# Designing a minibinder for a plant phosphoglycerate mutase family protein

How does a small protein grip a surface that mixes oily side chains, charged groups and polar backbone? Burying the oily parts is favorable, but any polar group buried with them gives up water and needs a new partner. That is the problem here for a 63-residue minibinder. Its target is a phosphoglycerate mutase family protein from the Pentapetalae group of flowering plants, possibly just one domain of it.

Target sequence: MSPDNKLLPKRIILVRHGESEGNLDTAAYTTTPDHKIQLTDSGLLQAQEAGARLHALISSNPSSPEWRVYFYVSPYDRTRSTLREIGRSFSRRRVIGVREECRIREQDFGNFQVKERMRATKKVRERFGRFFYRFPEGESAADVFDRVSSMFHFLAYSKLSHISLSICTLNDLR

Starting binder: MSEKEKKKLEKLLKEILKELKKSKDKNKNPIFVFESLEEMKEAFKYLVKNGEDDVAAIILFED

Backbone model:
């Protein structure tokens, strides 16, 4: 079916997490597990603003007056916090569900990333190639592409029959 | 893919790159909208290939 067929197309919206302590100071990656790095205060405000922008974007040109959304969130503290703040802009009737989805998490660069080691491995990556270079204890870009593509393939085949199976809401995350 | 679809995708990819540069400079949360799964997959491949490895964090599907 053509993506221009009104029976099929849904908008897919990608939103990055707010500013994290790791964005502010990379030393955080040497002492804090990546999945536990928190949003900064500025990052929380960014997420609130992103929520308002998302709601405005959708409501100004909706797929229908009865539009609803389904959220997929990677299972890191910073992404969960971003979604929590985004969700404040959406009434419950607008949200079909929320699912933590490991397959959309950021590329893994290895455990407790030491700055000097990262500099060295990134030089090797430049000689090897960005797409296939796999970080020690981490992933290549190709690995990320594979798992994200798998998630989208699953959604394409089971979209209508599975989207209503969300078992996690914003309240359940508290 | 038709020439129309190729030009639309090319325009979308250029906009994504522009927004990523702005978000790095302005520390903003970029928002990208895709009208099909194929557009999303091609955009993701483009982002990964061009070194934007920490883009995807939250995906919203409008029903």
């Amino acid at each position: 079916m053509s993506p221009d067929n009104k029976l099929l197309p849904k908008r897919i919206i990608l939103v990055r997490h707010g500013e994290s302590e790791g964005n502010l100071d990379t030393a955080a990656y040497t002492t804090t597990p990546d999945h536990k790095i928190q949003l900064t205060d500025s990052g929380l405000l960014q997420a609130q603003e992103a929520g308002a922008r998302l709601h405005a974007l959708i409501s100004s040109n909706p797929s229908s007056p009865e539009w609803r959304v389904y959220f997929y969130v990677s299972p890191y503290d910073r992404t969960r916090s971003t979604l929590r703040e985004i969700g404040r802009s959406f009434s419950r009737r607008r949200v079909i569900g929320v699912r933590e989805e490991c397959r959309i998490r950021e590329q893994d660069f290895g455990n407790f990333q030491v700055k000097e080691r990262m500099r060295a491995t990134k030089k090797v990556r430049e000689r090897f190639g960005r797409f296939f270079y796999r970080f020690p204890e981490g992933e290549s870009a190709a690995d990320v592409f594979d798992r994200v593509s798998s998630m989208f393939h699953f959604l394409a085949y089971s979209k209508l029959s599975h989207i209503s199976l969300s078992i996690c809401t914003l309240n359940d995350l508290r | 893919m038709s020439e129309k679809e190729k030009k639309k995708l090319e325009k979308l990819l250029k906009e994504i790159l522009k927004e990523l540069k702005k978000s790095k400079d302005k520390n903003k949360n970029p928002i990208f909208v895709f009208e099909s799964l194929e557009e999303m997959k091609e955009a993701f491949k483009y982002l990964v290939k061009n070194g934007e490895d920490d883009v995807a964090a939250i995906i919203l599907f409008e029903d």

Every structure and binding outcome below is a computer prediction, and none is a measurement. A script chooses the edits, always in the binder, and each new design is compared with the working design, the best one so far. The starting binder serves as the first, although it has no reliable pose on the target.

1. What does Asp53Thr/Ala57Ile do, with one edit in a loop and one in the binder's second strand? It is predicted to make no real difference. Thr53 forms a backbone hydrogen bond with the target's Leu170, and Ile57 rests against target Leu14 and Ser166. These contacts bring no clear gain, so the starting binder stays.

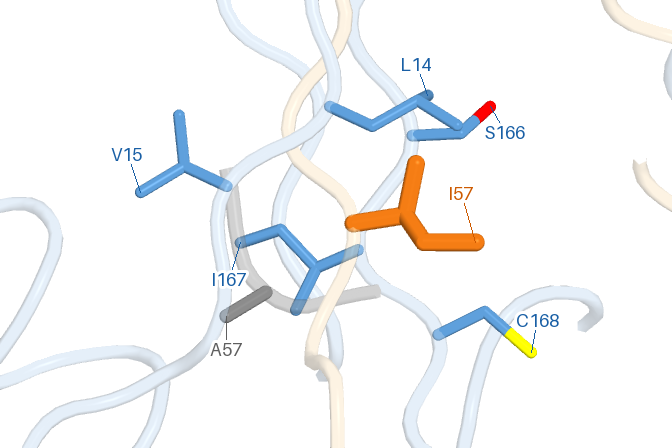
Ala57Ile near target Leu14 and Ser166, with the old binder laid onto the new pose; in close-ups the old side chain is gray, the new one orange and the target's residues blue. Each close-up shows one of several predicted models, with close polar atoms joined by dashes; the discussion ignores those that don't recur across predictions.

2. How about Val33Phe/Ala57Asp, one edit in each strand? Predicted binding is about the same. Neither the larger ring nor the new negative charge produces a trustworthy pose, so there are no contacts to interpret, and the edits are set aside.

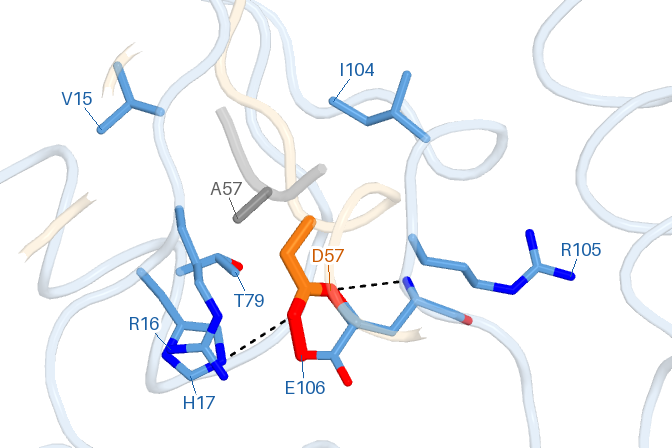
Ala57Asp with target Val15, Arg16 and His17.

3. What comes of Asp54Tyr/Leu60Gln? The pair is predicted to be harmless but no help. A loop acid becomes aromatic and an oily residue in the second strand becomes polar, yet the binder's placement remains uncertain. Neither edit is kept.

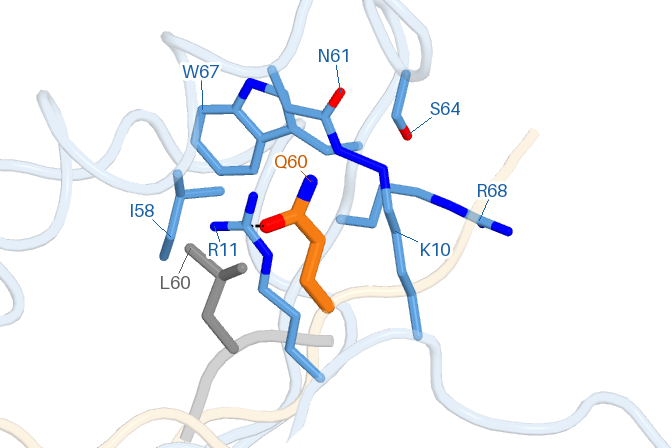
Leu60Gln near target Lys10, Arg11 and Ile58, with the old binder laid onto the new pose.

4. How does Phe32Leu/Met40Arg fare, in the first strand and second helix? This design is predicted to bind worse. It shrinks one hydrophobic side chain and swaps another for a charge, but without a dependable pose the cause is unclear. The starting binder remains.

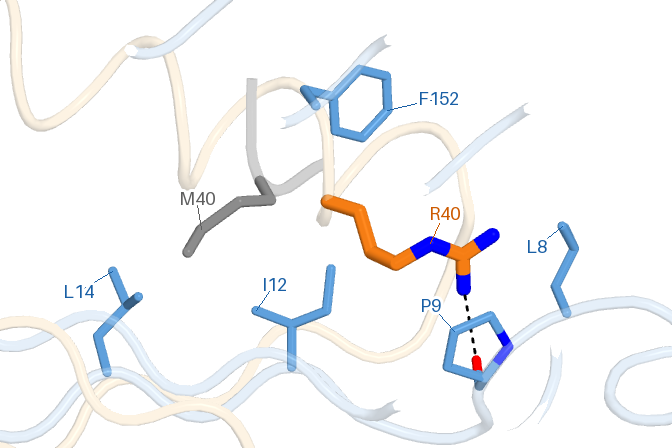
Met40Arg with target Pro9, Ile12, Leu14 and Phe152.

5. What about Phe44Pro/Asp54Glu, in the second helix and the loop after it? The prediction is that it is harmful, and it is dropped. Proline cannot donate the backbone hydrogen bond a helix relies on, which may be the cost, though there is again no reliable pose to check.

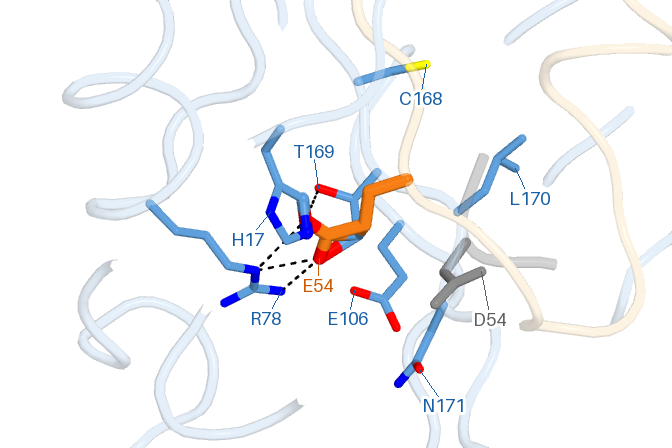
Asp54Glu with target His17, Arg78 and Glu106.

6. Does Phe32Ile/Glu35Met, in and just after the first strand, change the picture? It is predicted to bind worse and is discarded. Both designs that replace Phe32 have lost ground, hinting that the ring is useful, but each carries a second edit and neither docks convincingly.

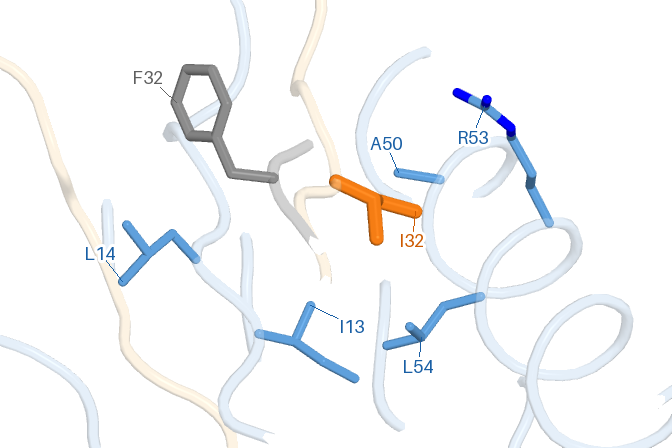
Phe32Ile near target Ile13, Leu14 and Arg53, with the old binder laid onto the new pose.

7. What follows from Met40Ala/Ala56Ile, in the second helix and second strand? The pair is predicted to be helpful and gives the new working design. A credible pose now appears. Ala40 sits against the target's Ile12 and Phe152, while Ile56 leans on target Cys168 and pairs with its backbone. A small side chain may let the helix approach this oily patch, and branched isoleucine suits a strand, but the credit cannot be divided.

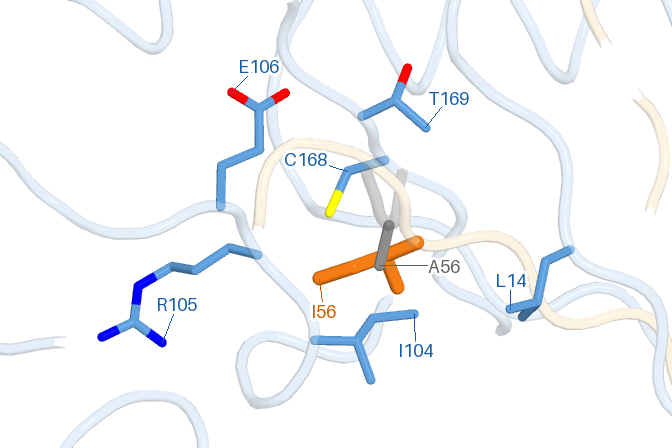
Ala56Ile with target Leu14, Ile104 and Cys168.

8. How does the new working design take Phe34Val/Ser36Gln, at the end of the first strand? Predicted binding is worse, so the pair is dropped. Phe34 lay against target Ile12 and Leu14 and bonded to the Ile12 backbone, whereas Val34 meets only target Ile13. Gln36, like the serine, just grazes the target. The pose shifts and the binder's Phe32 loses its backbone bond to target Leu14, suggesting that the strand has slipped from its pairing.

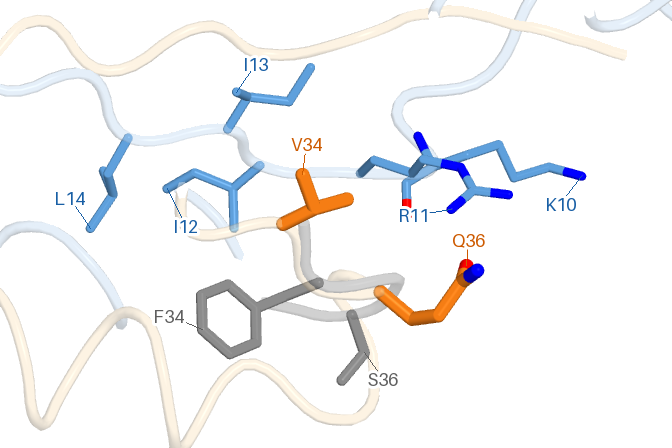
Phe34Val/Ser36Gln with target Lys10 through Leu14.

9. What do two conservative swaps, Lys45Arg/Ile59Val, do in the second helix and second strand? They are predicted to be harmful and are not kept. Arg45 touches target Phe145 as the lysine did. Val59 gains contact with target Leu14 and Ile104 and a backbone bond to target Tyr72, where isoleucine only brushed the surface. Losses elsewhere may outweigh this, notably the backbone bond between binder Ile58 and target Ile13.

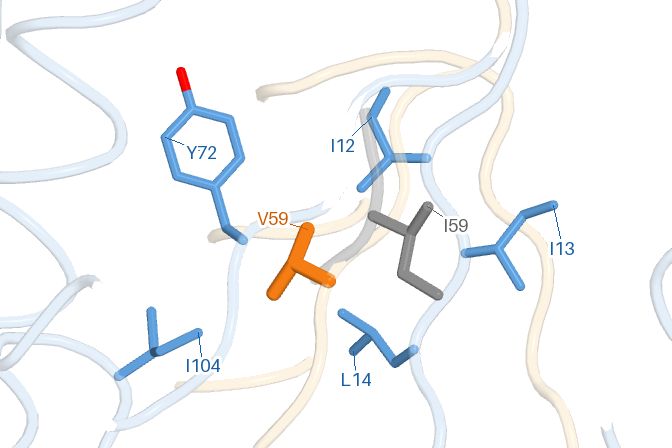
Ile59Val near target Leu14, Tyr72 and Ile104, with the old binder laid onto the new pose.

10. What happens with Leu20Tyr/Asp63Asn, in the first helix and at the chain's end? This design is predicted to bind better and becomes the working design. Tyr20 scarcely reaches target Arg16, much like the leucine. Asn63 gives up a salt bridge to target Arg68 but hydrogen-bonds through its backbone to that residue and to target Ser63. The pose shifts, and the binder's Ala57 pairs with the backbone of target Val15. Better strand pairing is a plausible source of the gain.

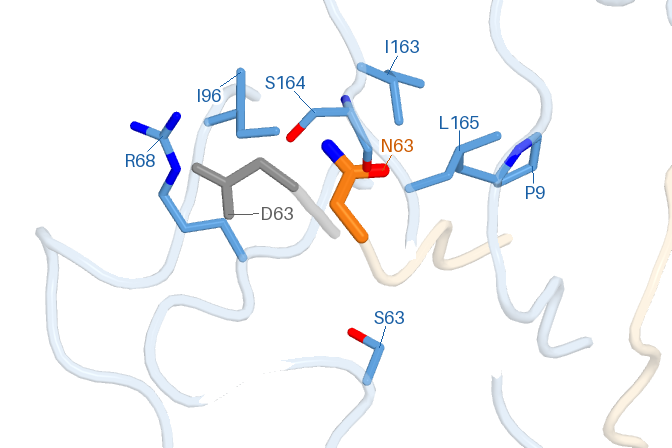
Asp63Asn near target Ser63, Arg68 and Ser164, with the old binder laid onto the new pose.

11. Where does Val33Phe/Gly51Arg lead, in the first strand and the loop after the second helix? It is predicted to bind far worse and is rejected. Phe33 keeps valine's contacts with target Arg11 and Ile13 and adds target Leu57. Arg51 finds no lasting partner, where glycine skimmed target Arg130. The contacts do not explain so large a drop, though the ring may crowd the interface or the loop may need glycine's flexibility.

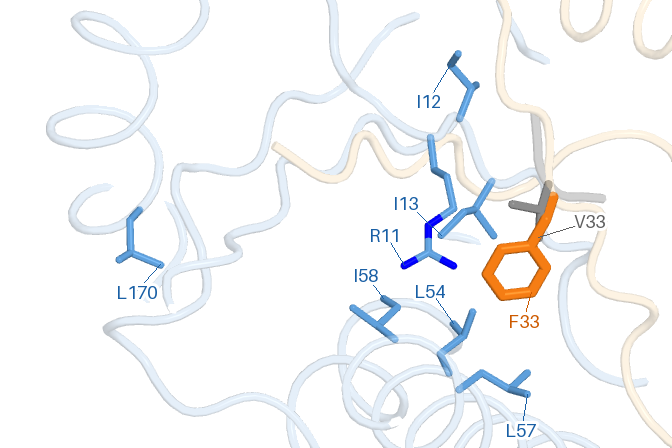
Val33Phe with target Arg11, Ile13 and Leu57.

12. What is the effect of Pro30Phe/Ile56Glu, just before the first strand and within the second? It is predicted to be very harmful, and the working design stands. Phe30 gains a backbone bond to target Arg16, which proline hardly touched. Glu56, however, loses isoleucine's contact with target Leu14, and the pose moves. Putting a charge beside that oily residue is a likely cost, although the proline is gone too.

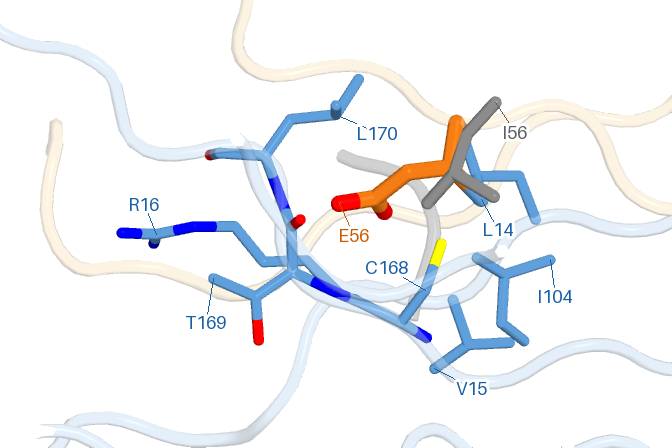
Ile56Glu with target Leu14, Arg16, Thr169 and Leu170.

13. How does the second strand respond to Ile59Val/Phe61Leu? The edits are predicted to be harmless, with no gain to carry forward. Position 59 loses touch with target Ile104 and position 61 with target Leu155, but their backbone bonds to target Tyr72 and Tyr70 survive. In this pose, smaller hydrophobic side chains seem to suffice while the pairing holds.

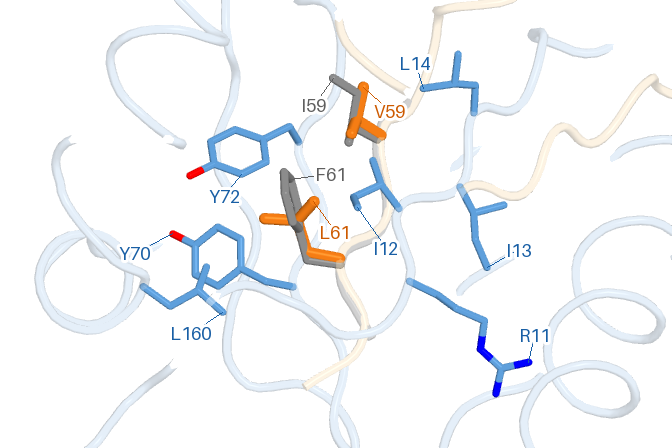
Phe61Leu/Ile59Val with target Ile12, Leu14, Tyr70 and Tyr72.

14. What about Val55Trp/Leu60Glu, along the same strand? This design is predicted to bind far better and takes over as the working design. Valine's backbone bond to target Arg16 gives way to a broad indole ring lying against target Leu14, Val15 and Arg16. Leu60 sat among target Ile13, Ile58, Val69 and Phe71, but Glu60 pairs with the backbone of target Lys10 and Arg11 and forms a salt bridge with Arg11. The strand slides to new partners, which probably explains how an acid can replace a leucine: it now faces a basic patch. Either edit could drive the gain.

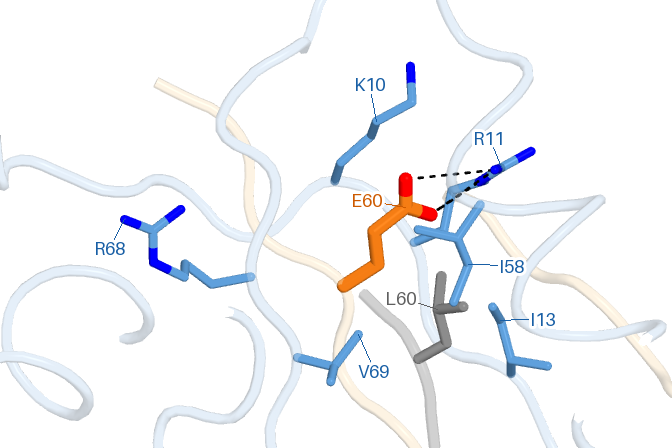
Leu60Glu near target Lys10, Arg11 and Ile58, with the old binder laid onto the new pose.

15. What does Lys41Met/Asp54Asn do, in the second helix and the following loop? Predicted binding hardly changes, and the pair is not adopted. Met41 keeps lysine's contact with target Phe152 and adds target Ser149. Asn54 loses the salt bridge to target Arg78, but it also escapes the like charge of target Glu106 and gains hydrogen bonds to that residue and target Ser74. The effects may roughly cancel.

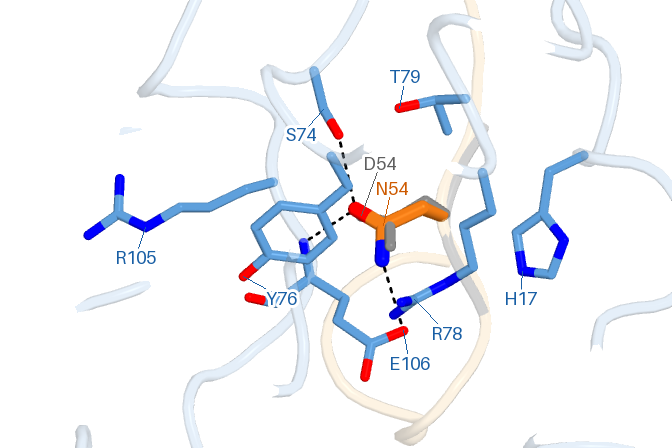
Asp54Asn with target Ser74, Arg78 and Glu106.

16. How does Pro30Gly/Glu60Tyr fare, ahead of the first strand and in the second? The prediction is far worse binding, so both edits are dropped. Gly30 keeps its backbone bond to target Arg16 but no longer nestles against it. Tyr60 keeps the backbone pairing and reaches target Trp67, yet cannot form the salt bridge with target Arg11. The missing charge and a floppier loop are both plausible causes.

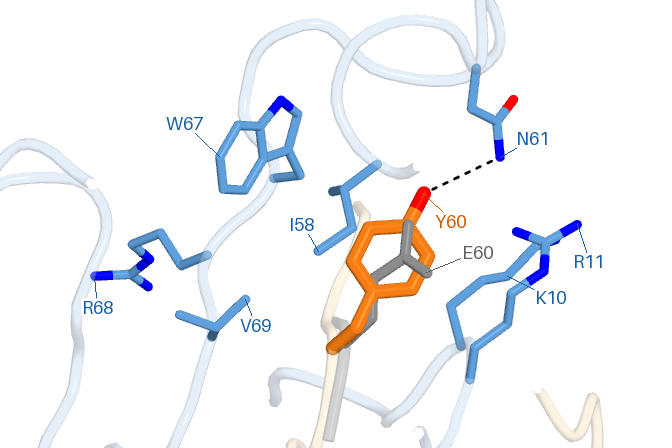
Glu60Tyr with target Lys10, Arg11 and Trp67.

17. What comes of Asp53Gly/Ala57Leu, in the second strand and the loop leading into it? The pair is predicted to be helpful and joins the working design. Ala57 offered only a backbone bond to target Tyr72. Leu57 keeps it and reaches into a cluster of target Ile12, Leu14, Tyr72, Phe152 and Leu155. Gly53 surrenders a salt bridge to target Arg16 and a hydrogen bond to target Asn23, but removes a negative charge near target Glu106. Filling the oily pocket and easing repulsion may both contribute.

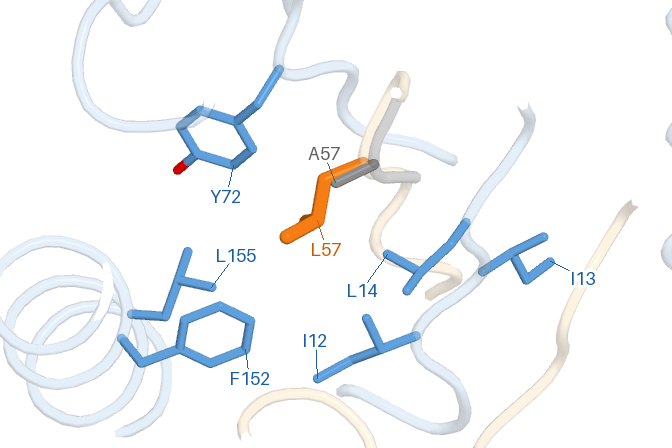
Ala57Leu with target Ile12, Leu14, Tyr72, Phe152 and Leu155.

18. What happens when that loop takes Glu52Phe/Asp54Asn? It is predicted to bind worse, and the edits are left out. Phe52 leans on target Arg16 in place of a hydrogen bond from the binder's backbone. Asn54 again loses the salt bridge to target Arg78, and this time the backbone bond to target His17 as well. Binder Val48 also unpairs from target Gln107. Since design 15 tolerated Asn54, suspicion falls on Phe52, though the neighboring Gly53 is new since then.

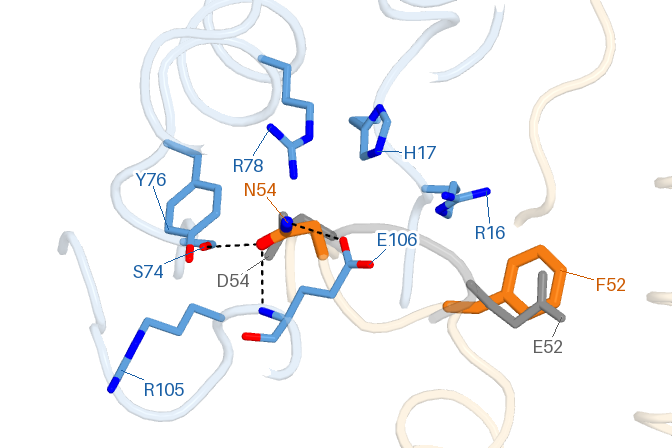
Asp54Asn/Glu52Phe with target Arg16, His17, Arg78 and Glu106.

19. And Pro30Ala/Phe61Lys, before the first strand and late in the second? The pair is predicted to be very harmful and is not kept. Ala30 retains the backbone bond to target Arg16 without proline's snug contact. Lys61 still pairs with the backbone of target Arg68 and touches target Ile96 and Leu160, but loses the ring's contacts with target Leu7, Leu8 and Pro9. Binder Asn29 and Ile31 also let go of target Arg53. A charge in an oily spot and a loosened loop could each be responsible.

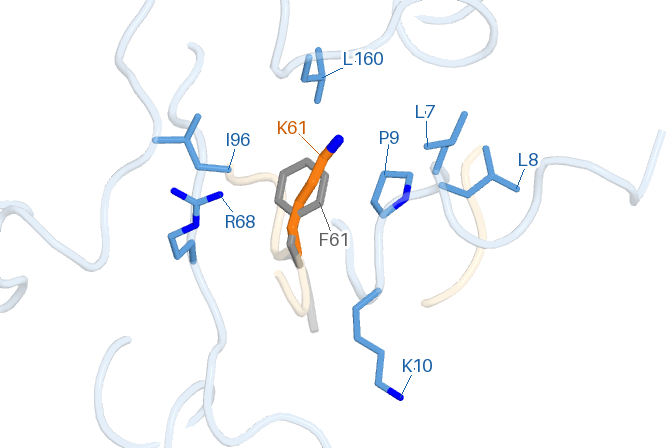
Phe61Lys with target Leu7, Leu8, Pro9, Arg68 and Ile96.

The best design overall is design 17, which carries Leu20Tyr/Met40Ala/Asp53Gly/Val55Trp/Ala56Ile/Ala57Leu/Leu60Glu/Asp63Asn. It is predicted to bind far better than the starting binder, and its interface is modelled with confidence.

Final binder: MSEKEKKKLEKLLKEILKEYKKSKDKNKNPIFVFESLEEAKEAFKYLVKNGEGDWILIIEFEN

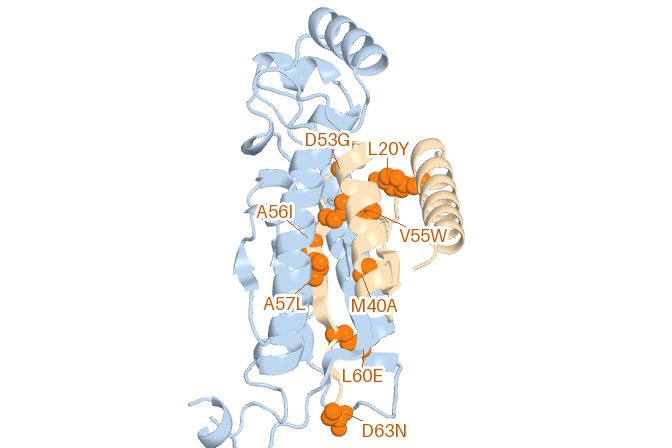
The whole final complex, with the target in pale blue, the binder in pale orange and side chains that differ from the start as orange spheres.

So what does this target want? Above all, the predictions favor strand pairing. The binder's Phe32 and Phe34 bond to the backbone of target Leu14 and Ile12. Binder positions 56 to 62 pair with target strands on both sides, one running from Leu8 to Val15 and the other from Arg68 to Tyr72.

On that frame, they favor hydrophobic side chains in the binder: a large ring at 55, a branched chain at 56, leucine at 57 for the pocket around target Phe152, and an oily residue at 61. The second helix covers the same oily region with Leu37, a small Ala40 and Phe44. Charge is favored where it has a partner, as with binder Glu60 beside target Arg11. Binder position 54, between target Arg78 and Glu106, takes a small polar side chain, with aspartate the safer choice.

The predictions disfavor charges at binder positions 56 and 61, and rings at 33, 52 or 60. They also argue against giving up the binder's Phe32, Phe34, Phe44, Gly51 or Pro30, whose replacement accompanies a large predicted loss each time. Because every design changes two residues at once, these preferences are inferences about each position, and the pairs are the firmer evidence.